A β-strand with a free edge poses two chemical problems: its backbone needs hydrogen-bond partners in the right geometry, and the nonpolar and charged side chains around it need a matching surface. Such is the site on the target here, bacterial ATPase P, which a 67-residue minibinder is modelled to cover. All structures and effects below come from computer prediction rather than measurement, and real binding may differ.

Target sequence: MIAINIPGFKSIQATRLVLDYNGTLAIDGLLIPGVKELLDSLAGNMEIHVITADTFRKAEDELRNIECTIVVLTGENQANKKADCISKLGAEKVIAVGNGRNDALMLKNAALGIAVIQQEGASKEAVLNADIICNDIKDALELMQKPLRLIATLRN

Starting binder: QEEEEEESESFYEFILRRVLRILEERGDEDDPDDFLKIVEGDQQIYLSKGARRRLRALRERRRRRRQ

Co-folded model of the target and the binder:
Amino acid sequence: MIAINIPGFKSIQATRLVLDYNGTLAIDGLLIPGVKELLDSLAGNMEIHVITADTFRKAEDELRNIECTIVVLTGENQANKKADCISKLGAEKVIAVGNGRNDALMLKNAALGIAVIQQEGASKEAVLNADIICNDIKDALELMQKPLRLIATLRN
Amino acid sequence: QEEEEEESESFYEFILRRVLRILEERGDEDDPDDFLKIVEGDQQIYLSKGARRRLRALRERRRRRRQ
């Protein structure tokens, strides 16, 4: 669990980390170097869920040795389906990370939403609905272990 | 010792019950090398070996706290 009181924003008691795959953890289906080690270090404190609309088997191979749950969503209306996953996990206990238009609702509804702007860019909807914007997934994941950075950024 | 009713569980705890029932039916030694797949409506849920191990540990801790 990550428990942080951010003055003027809210108190966060998150037990689950929810991550988009393509454009967030991975570029061209391959896990970004350094991400595995950070996820391994977080797995002791957080239940890690990776949500993807992609049936591409590469994500499953890349995540094989990481303590996580992969949720593959099929069909239409992916933004609402990702938000439904957050709701079922308990949105108030979730930190969500994403980059795409279909991540925007889950970033808004999570206890903390983080948008990452990397090689695939980020949709304006993801950026506008996130609480924090990072330009590197590794920095976003490190925030979970560096509460003073979160407090400094979000306090009022 | 079967969980018969809904106890206002999170979705994660619901998945935990299904995974543990599947593992009981297959036996602990037959734990797959790859992900365990569960289909739930429009979702295909894949649990890594480490995630399954974590779920077993969580269940054991909850059992001890209930006495």

Each step alters the current lead, initially the starting binder. Residues belong to the binder unless marked as the target's.

Problem 1. Phe35 lies against target Glu60, Leu63, Arg64 and Ile70, and Leu47 against target Thr69. What do the substitutions F35N and L47A do?

Solution. Predicted affinity is lower, and the pair is dropped. No reliable bound structure emerges. Both substitutions remove nonpolar surface, so either could be responsible.

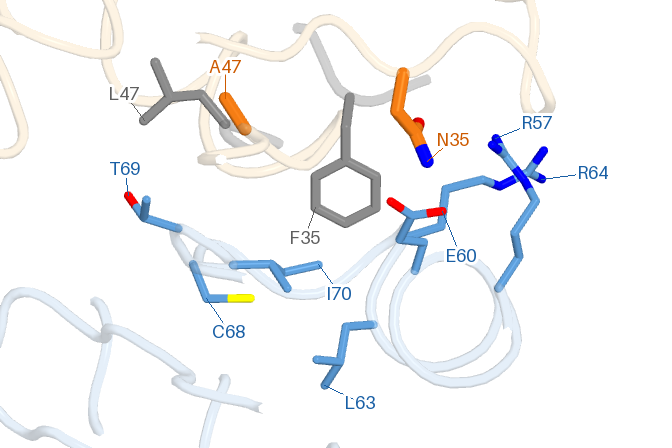
F35N and L47A near target Leu63, Arg64 and Thr69, with old side chains gray, new ones orange and target residues blue. The close-ups each come from a single predicted structure, whose polar contacts are dashed; the text follows the consensus of the predictions, so the two can differ.

Problem 2. Asp42 forms a salt bridge with target Lys81 and hydrogen-bonds to target Thr74. Ser48 hydrogen-bonds to the target backbone at Ile66 and Cys68. What follows from D42N with S48L?

Solution. They are predicted to diminish binding and are not kept. The binder's placement is uncertain, but losing the charge or the small hydroxyl side chain may matter.

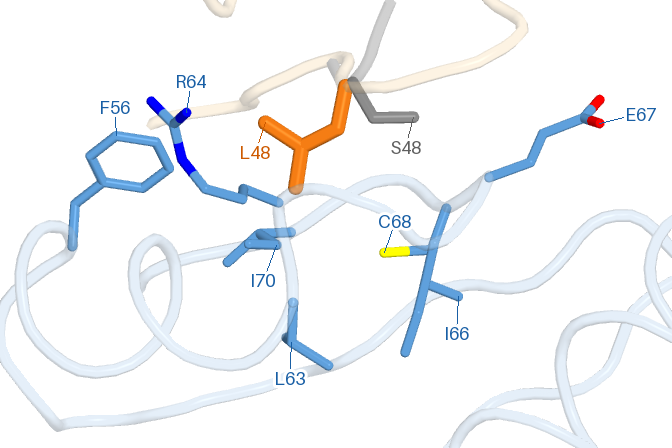
S48L beside target Ile66 and Cys68.

Problem 3. Tyr12 touches target Glu47 and His49, while Gly50 grazes target Glu67. How do Y12M and G50L fare?

Solution. Predicted affinity is about the same, so the current lead stands. Met12 touches only target Glu47, and Leu50 rests on target Glu67. A loss and a gain may cancel.

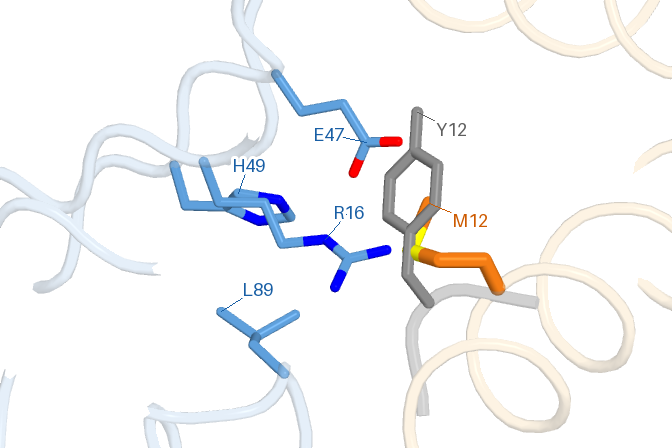
Y12M near target Glu47 and His49.

Problem 4. Tyr46 pairs its backbone with target Ile70 and also touches target Glu60 and Val72. What if Y46D accompanies Y12A, which removes the ring beside target Glu47 and His49?

Solution. Predicted affinity falls, with no dependable model of the complex, and both are discarded. Losing two rings could explain this, as could placing a carboxylate near target Glu60.

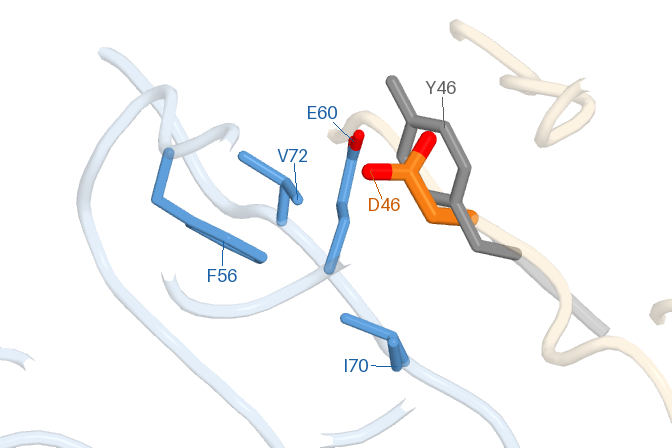
Y46D near target Glu60, Ile70 and Val72.

Problem 5. Ala51 sits against target Cys68, and Phe35 covers the patch around target Leu63. What comes of F35L with A51M?

Solution. The pair is predicted to diminish binding and is set aside. Its contacts are uncertain: leucine may underfill the patch, or methionine may crowd its neighbors.

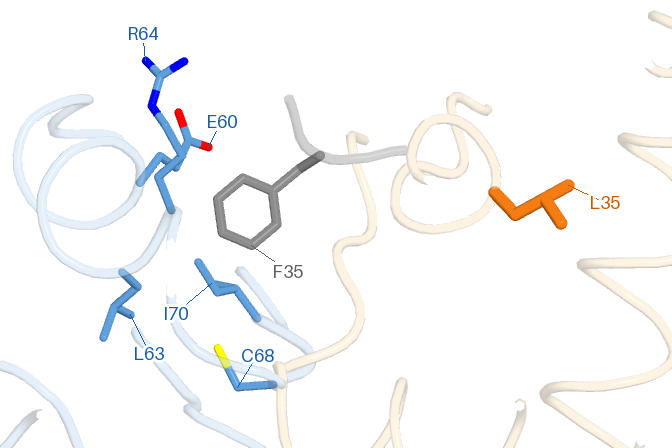
F35L, with the variant overlaid on the earlier design's pose, near target Leu63 and Ile70.

Problem 6. Gln43 touches target Val71 and Leu73. How does Q43K do alongside F35I, which replaces the ring on target Leu63?

Solution. Predicted affinity is lower, and neither is retained. The binder cannot be placed reliably. Isoleucine may replace a flat ring poorly, or target Lys81 and Lys88 may repel Lys43.

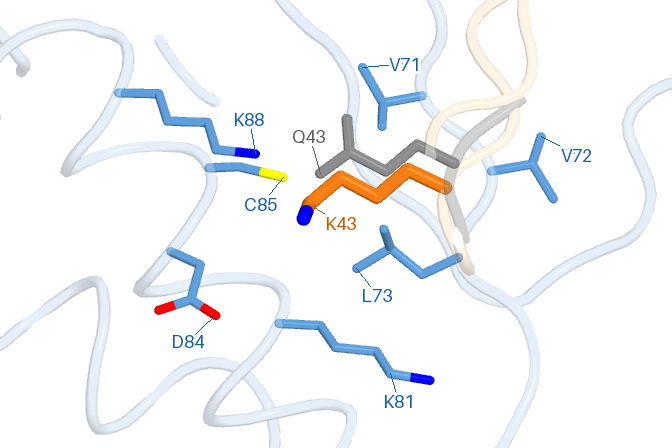
Q43K near target Val71, Leu73, Lys81 and Lys88.

Problem 7. D42E lengthens the acid paired with target Lys81, and Q43Y replaces the glutamine on target Val71 and Leu73. What is the effect?

Solution. Predicted binding is essentially unchanged, as is the current lead. Tyr43 adds contact with target Cys85 and hydrogen bonds to target Asp84 and Lys88. Glu42 keeps the salt bridge but loses the hydrogen bonds to target Thr74, perhaps offsetting that gain.

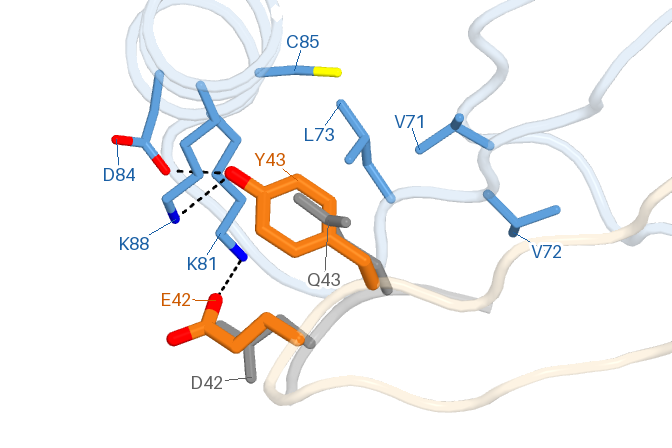
Q43Y and D42E near target Leu73, Lys81, Asp84 and Lys88.

Problem 8. Arg54 forms a salt bridge with target Glu67 and hydrogen-bonds to the backbone of target Ala43. What happens when R54M joins F35L, at the patch around target Leu63?

Solution. Predicted affinity drops, the bound arrangement is unclear, and the pair is rejected. F35L has now featured in two losses, casting suspicion on it, though removing the arginine could also contribute.

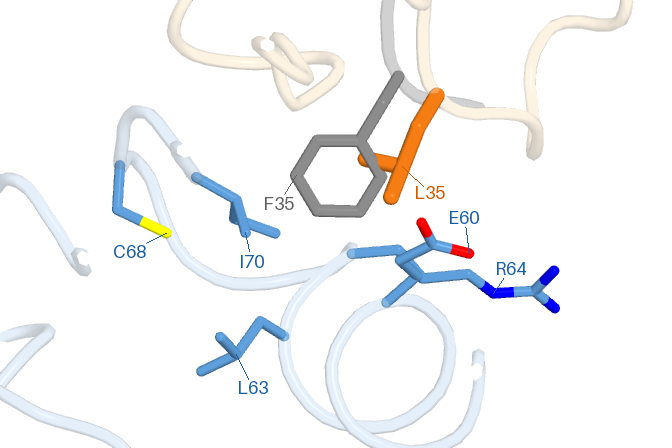
F35L near target Leu63, Arg64 and Ile70.

Problem 9. Gln44 pairs its backbone with target Val72, and Tyr12 touches target Glu47 and His49. What do Y12M and Q44E bring?

Solution. Predicted affinity is higher, and this becomes the current lead. Met12 meets target His49 and Leu89, Glu44 keeps the backbone pairing, and Phe35 and Tyr46 reach target Phe56, although Arg54 loses its salt bridge. Step 3 also had Y12M and those target Phe56 contacts without benefit, which hints at Q44E, but the contacts do not explain why.

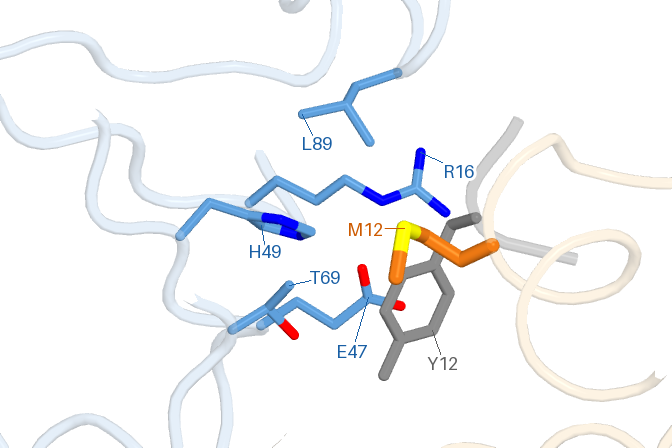
Y12M near target His49 and Leu89.

Problem 10. Ile45 only brushes target Thr69 and Ile70, as Gly50 does target Glu67. How does the current lead respond to I45V and G50L?

Solution. Predicted affinity is far lower, with no trustworthy placement, so both are dropped. G50L was tolerated in step 3, making I45V the likelier cause. Ile45 may support the binder's own fold.

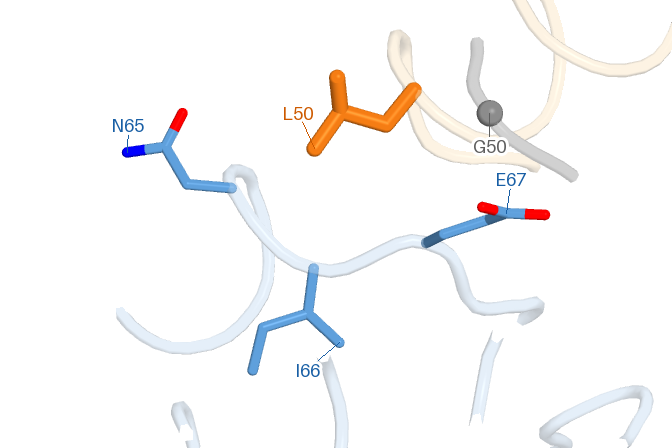
G50L near target Asn65, Ile66 and Glu67.

Problem 11. Leu16 has no consistent target contact, and Gly50 skims target Glu67. What about L16K with G50L?

Solution. The pair is predicted to boost binding and is carried forward. Lys16 forms a salt bridge with target Glu47, despite the like charge of target Arg16 nearby. Leu50 covers target Ile66 and Glu67, and Arg54 regains its salt bridge. Charge pairing and added packing may both contribute.

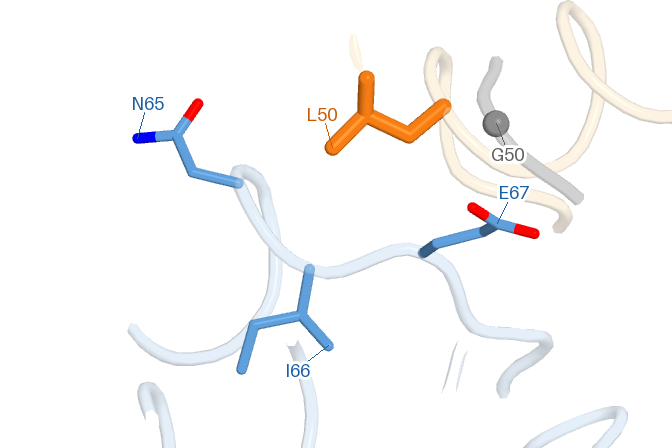
G50L beside target Ile66 and Glu67.

Problem 12. Phe11 leans on target Lys88, and Leu47 on target Thr69. What results from F11H and L47K?

Solution. Predicted affinity holds level, and neither is adopted. Both contacts persist, and Lys47 adds a hydrogen bond to target Thr69. That bond may merely replace one with water.

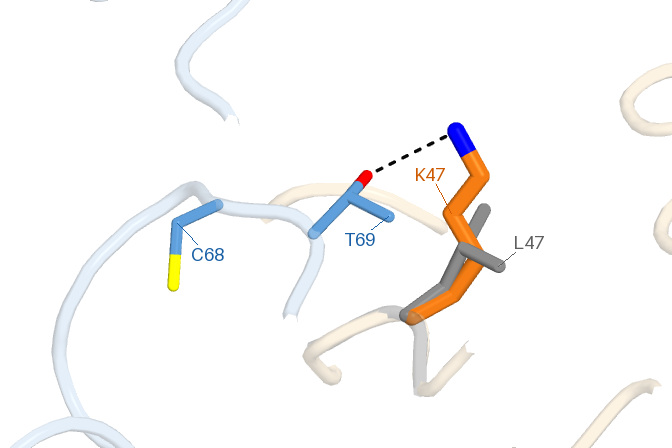
L47K beside target Cys68 and Thr69.

Problem 13. Ser10 has no stable target partner, while Phe35 now touches target Phe56, Glu60, Leu63, Arg64 and Ile70. What do S10Q and F35W change?

Solution. Predicted binding is much the same, and the current lead stays. Gln10 remains free, while Trp35 keeps the old contacts and adds target Cys68. Phenylalanine seems to be large enough already.

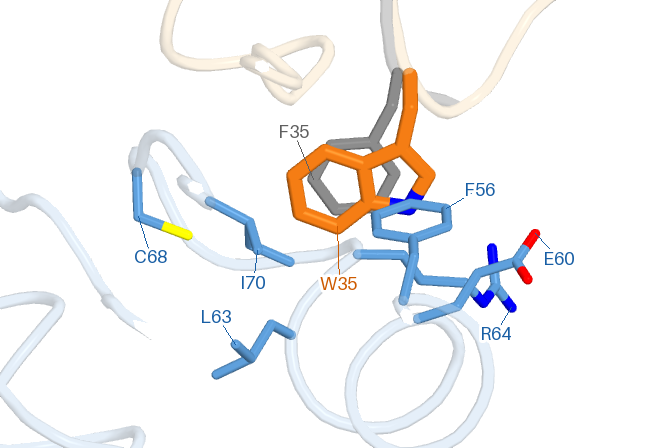
F35W near target Phe56, Leu63, Cys68 and Ile70.

Problem 14. Pro32 makes no lasting target contact, and Gln43 lies on target Val71 and Leu73. How do P32N and Q43F perform?

Solution. Predicted affinity rises, and both are kept. Asn32 stays off the target, while Phe43 extends the old contacts to target Asp84, Cys85 and Lys88. Burying a ring plausibly helps, a benefit D42E may have masked for tyrosine in step 7, but P32N could also act through the fold.

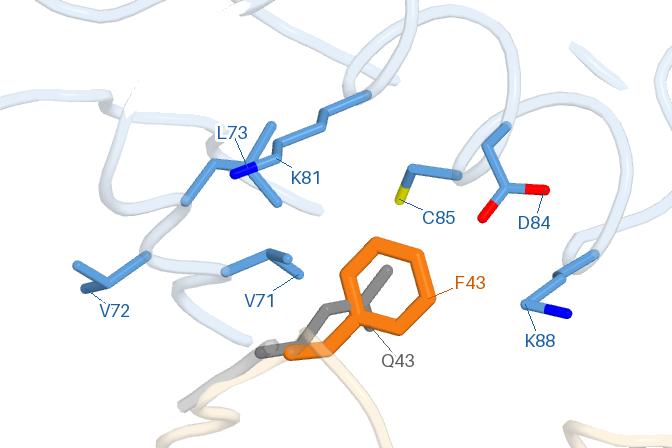
Q43F near target Val71, Leu73, Cys85 and Lys88.

Problem 15. Neither Arg17 nor Arg59 regularly touches the target. What follows from R17S and R59D?

Solution. There is no appreciable shift in predicted affinity, and the arginines stay. Neither new residue engages the target, which probably explains this, although elsewhere Glu9 gains a salt bridge with target Lys93.

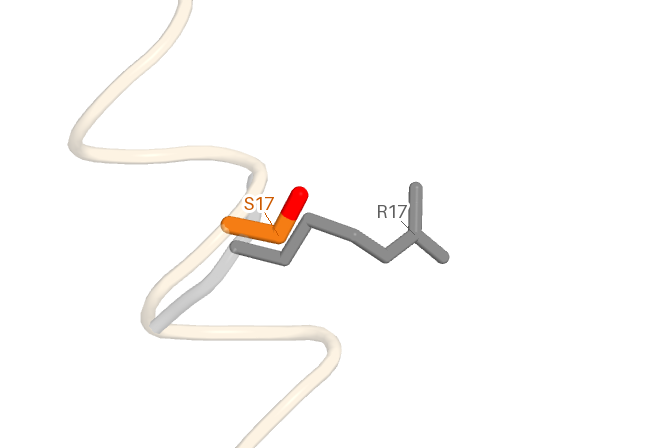
R17S, with no target residue near enough to draw.

Problem 16. Tyr46 now rests on target Phe56 and Val72, and Leu50 on target Ile66 and Glu67. What is the effect of Y46V with L50I?

Solution. They are predicted to diminish binding sharply and are discarded. Val46 keeps its backbone pairing but trades target Phe56 and Val72 for target Glu60 and Ile70. Ile50 shifts from target Ile66 to Asn65, Phe35 loses target Leu63 and Ile70, and Ser48 loses its bond to target Ile66. One or both β-branched replacements appear to unsettle the neighboring interface.

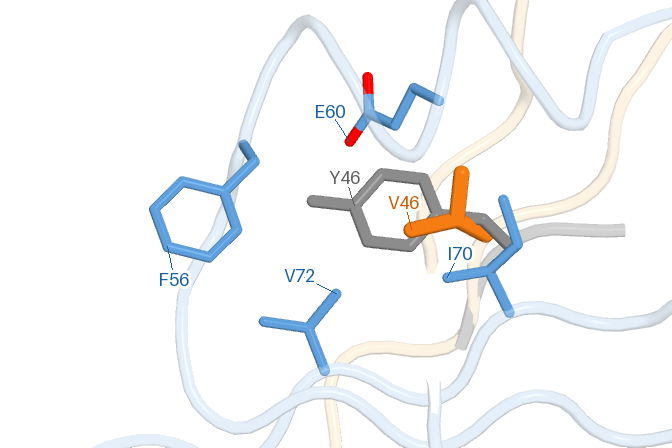
Y46V near target Phe56, Glu60, Ile70 and Val72.

Problem 17. Glu44 pairs its backbone with target Val72, and Ser48 hydrogen-bonds to the target backbone at Ile66 and Cys68. How do E44D and S48A fare?

Solution. Predicted affinity is lower, leaving the current lead in place. Backbone pairing survives at both positions, but the serine's side-chain bonds vanish and Leu50 loses target Ile66. The missing hydroxyl is a plausible cause, though aspartate also tends to suit strands poorly.

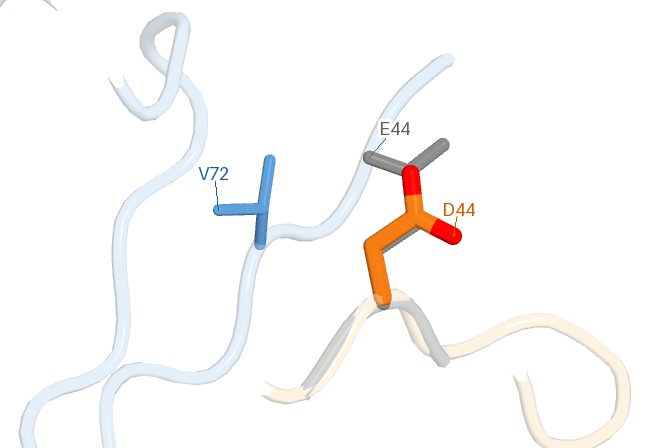
E44D beside target Val72.

Problem 18. Phe11 touches target Lys88, and Asp31 has no regular target partner. What do F11W and D31E do?

Solution. They are predicted to boost binding and join the current lead. Trp11 spans target Lys88 and Leu89, while Glu31 stays clear of the target. The broader ring is the likelier contributor, though it is not tested alone.

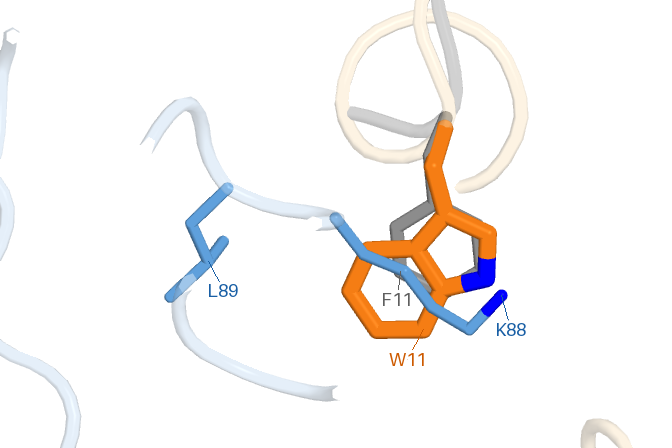
F11W beside target Lys88 and Leu89.

The best design overall comes from step 18 and carries F11W, Y12M, L16K, D31E, P32N, Q43F, Q44E and G50L. Its predicted affinity is far higher than the starting binder's, and its interface is modelled with confidence.

Final sequence: QEEEEEESESWMEFIKRRVLRILEERGDEDENDDFLKIVEGDFEIYLSKLARRRLRALRERRRRRRQ

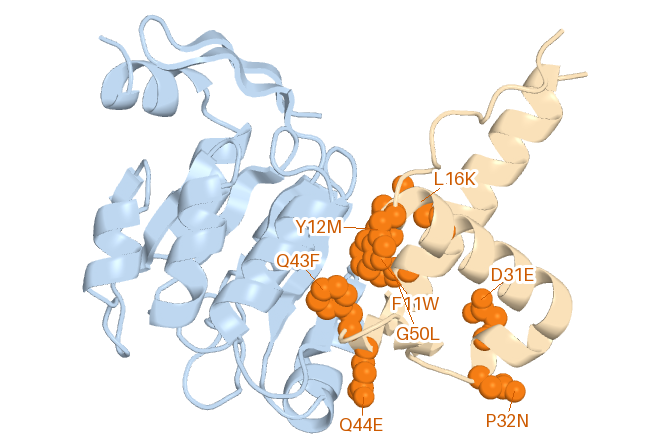
The whole final complex, with the target pale blue, the binder pale orange and side chains that differ from the start as orange spheres.

The predictions favor a binder strand whose positions 44, 46 and 48 pair with the backbone of target Val72, Ile70 and Cys68, with glutamate at 44 and a small hydrogen-bonding serine at 48. Around it they favor aromatic rings: phenylalanine or tryptophan at 35 over target Leu63 and Ile70, Tyr46 on target Phe56 and Val72, Phe43 between target Val71 and Lys88, and Trp11 on target Lys88 and Leu89. Met12 and Leu50 extend the nonpolar cover, while Lys16, Asp34 and Arg54 complement target Glu47, Arg64 and Glu67, respectively.

The predictions disfavor variants that remove the ring at 35 or 46, shorten Ile45, replace the Ser48 hydroxyl or put lysine at 43. Because the substitutions come in pairs, each of these single-position preferences remains an inference.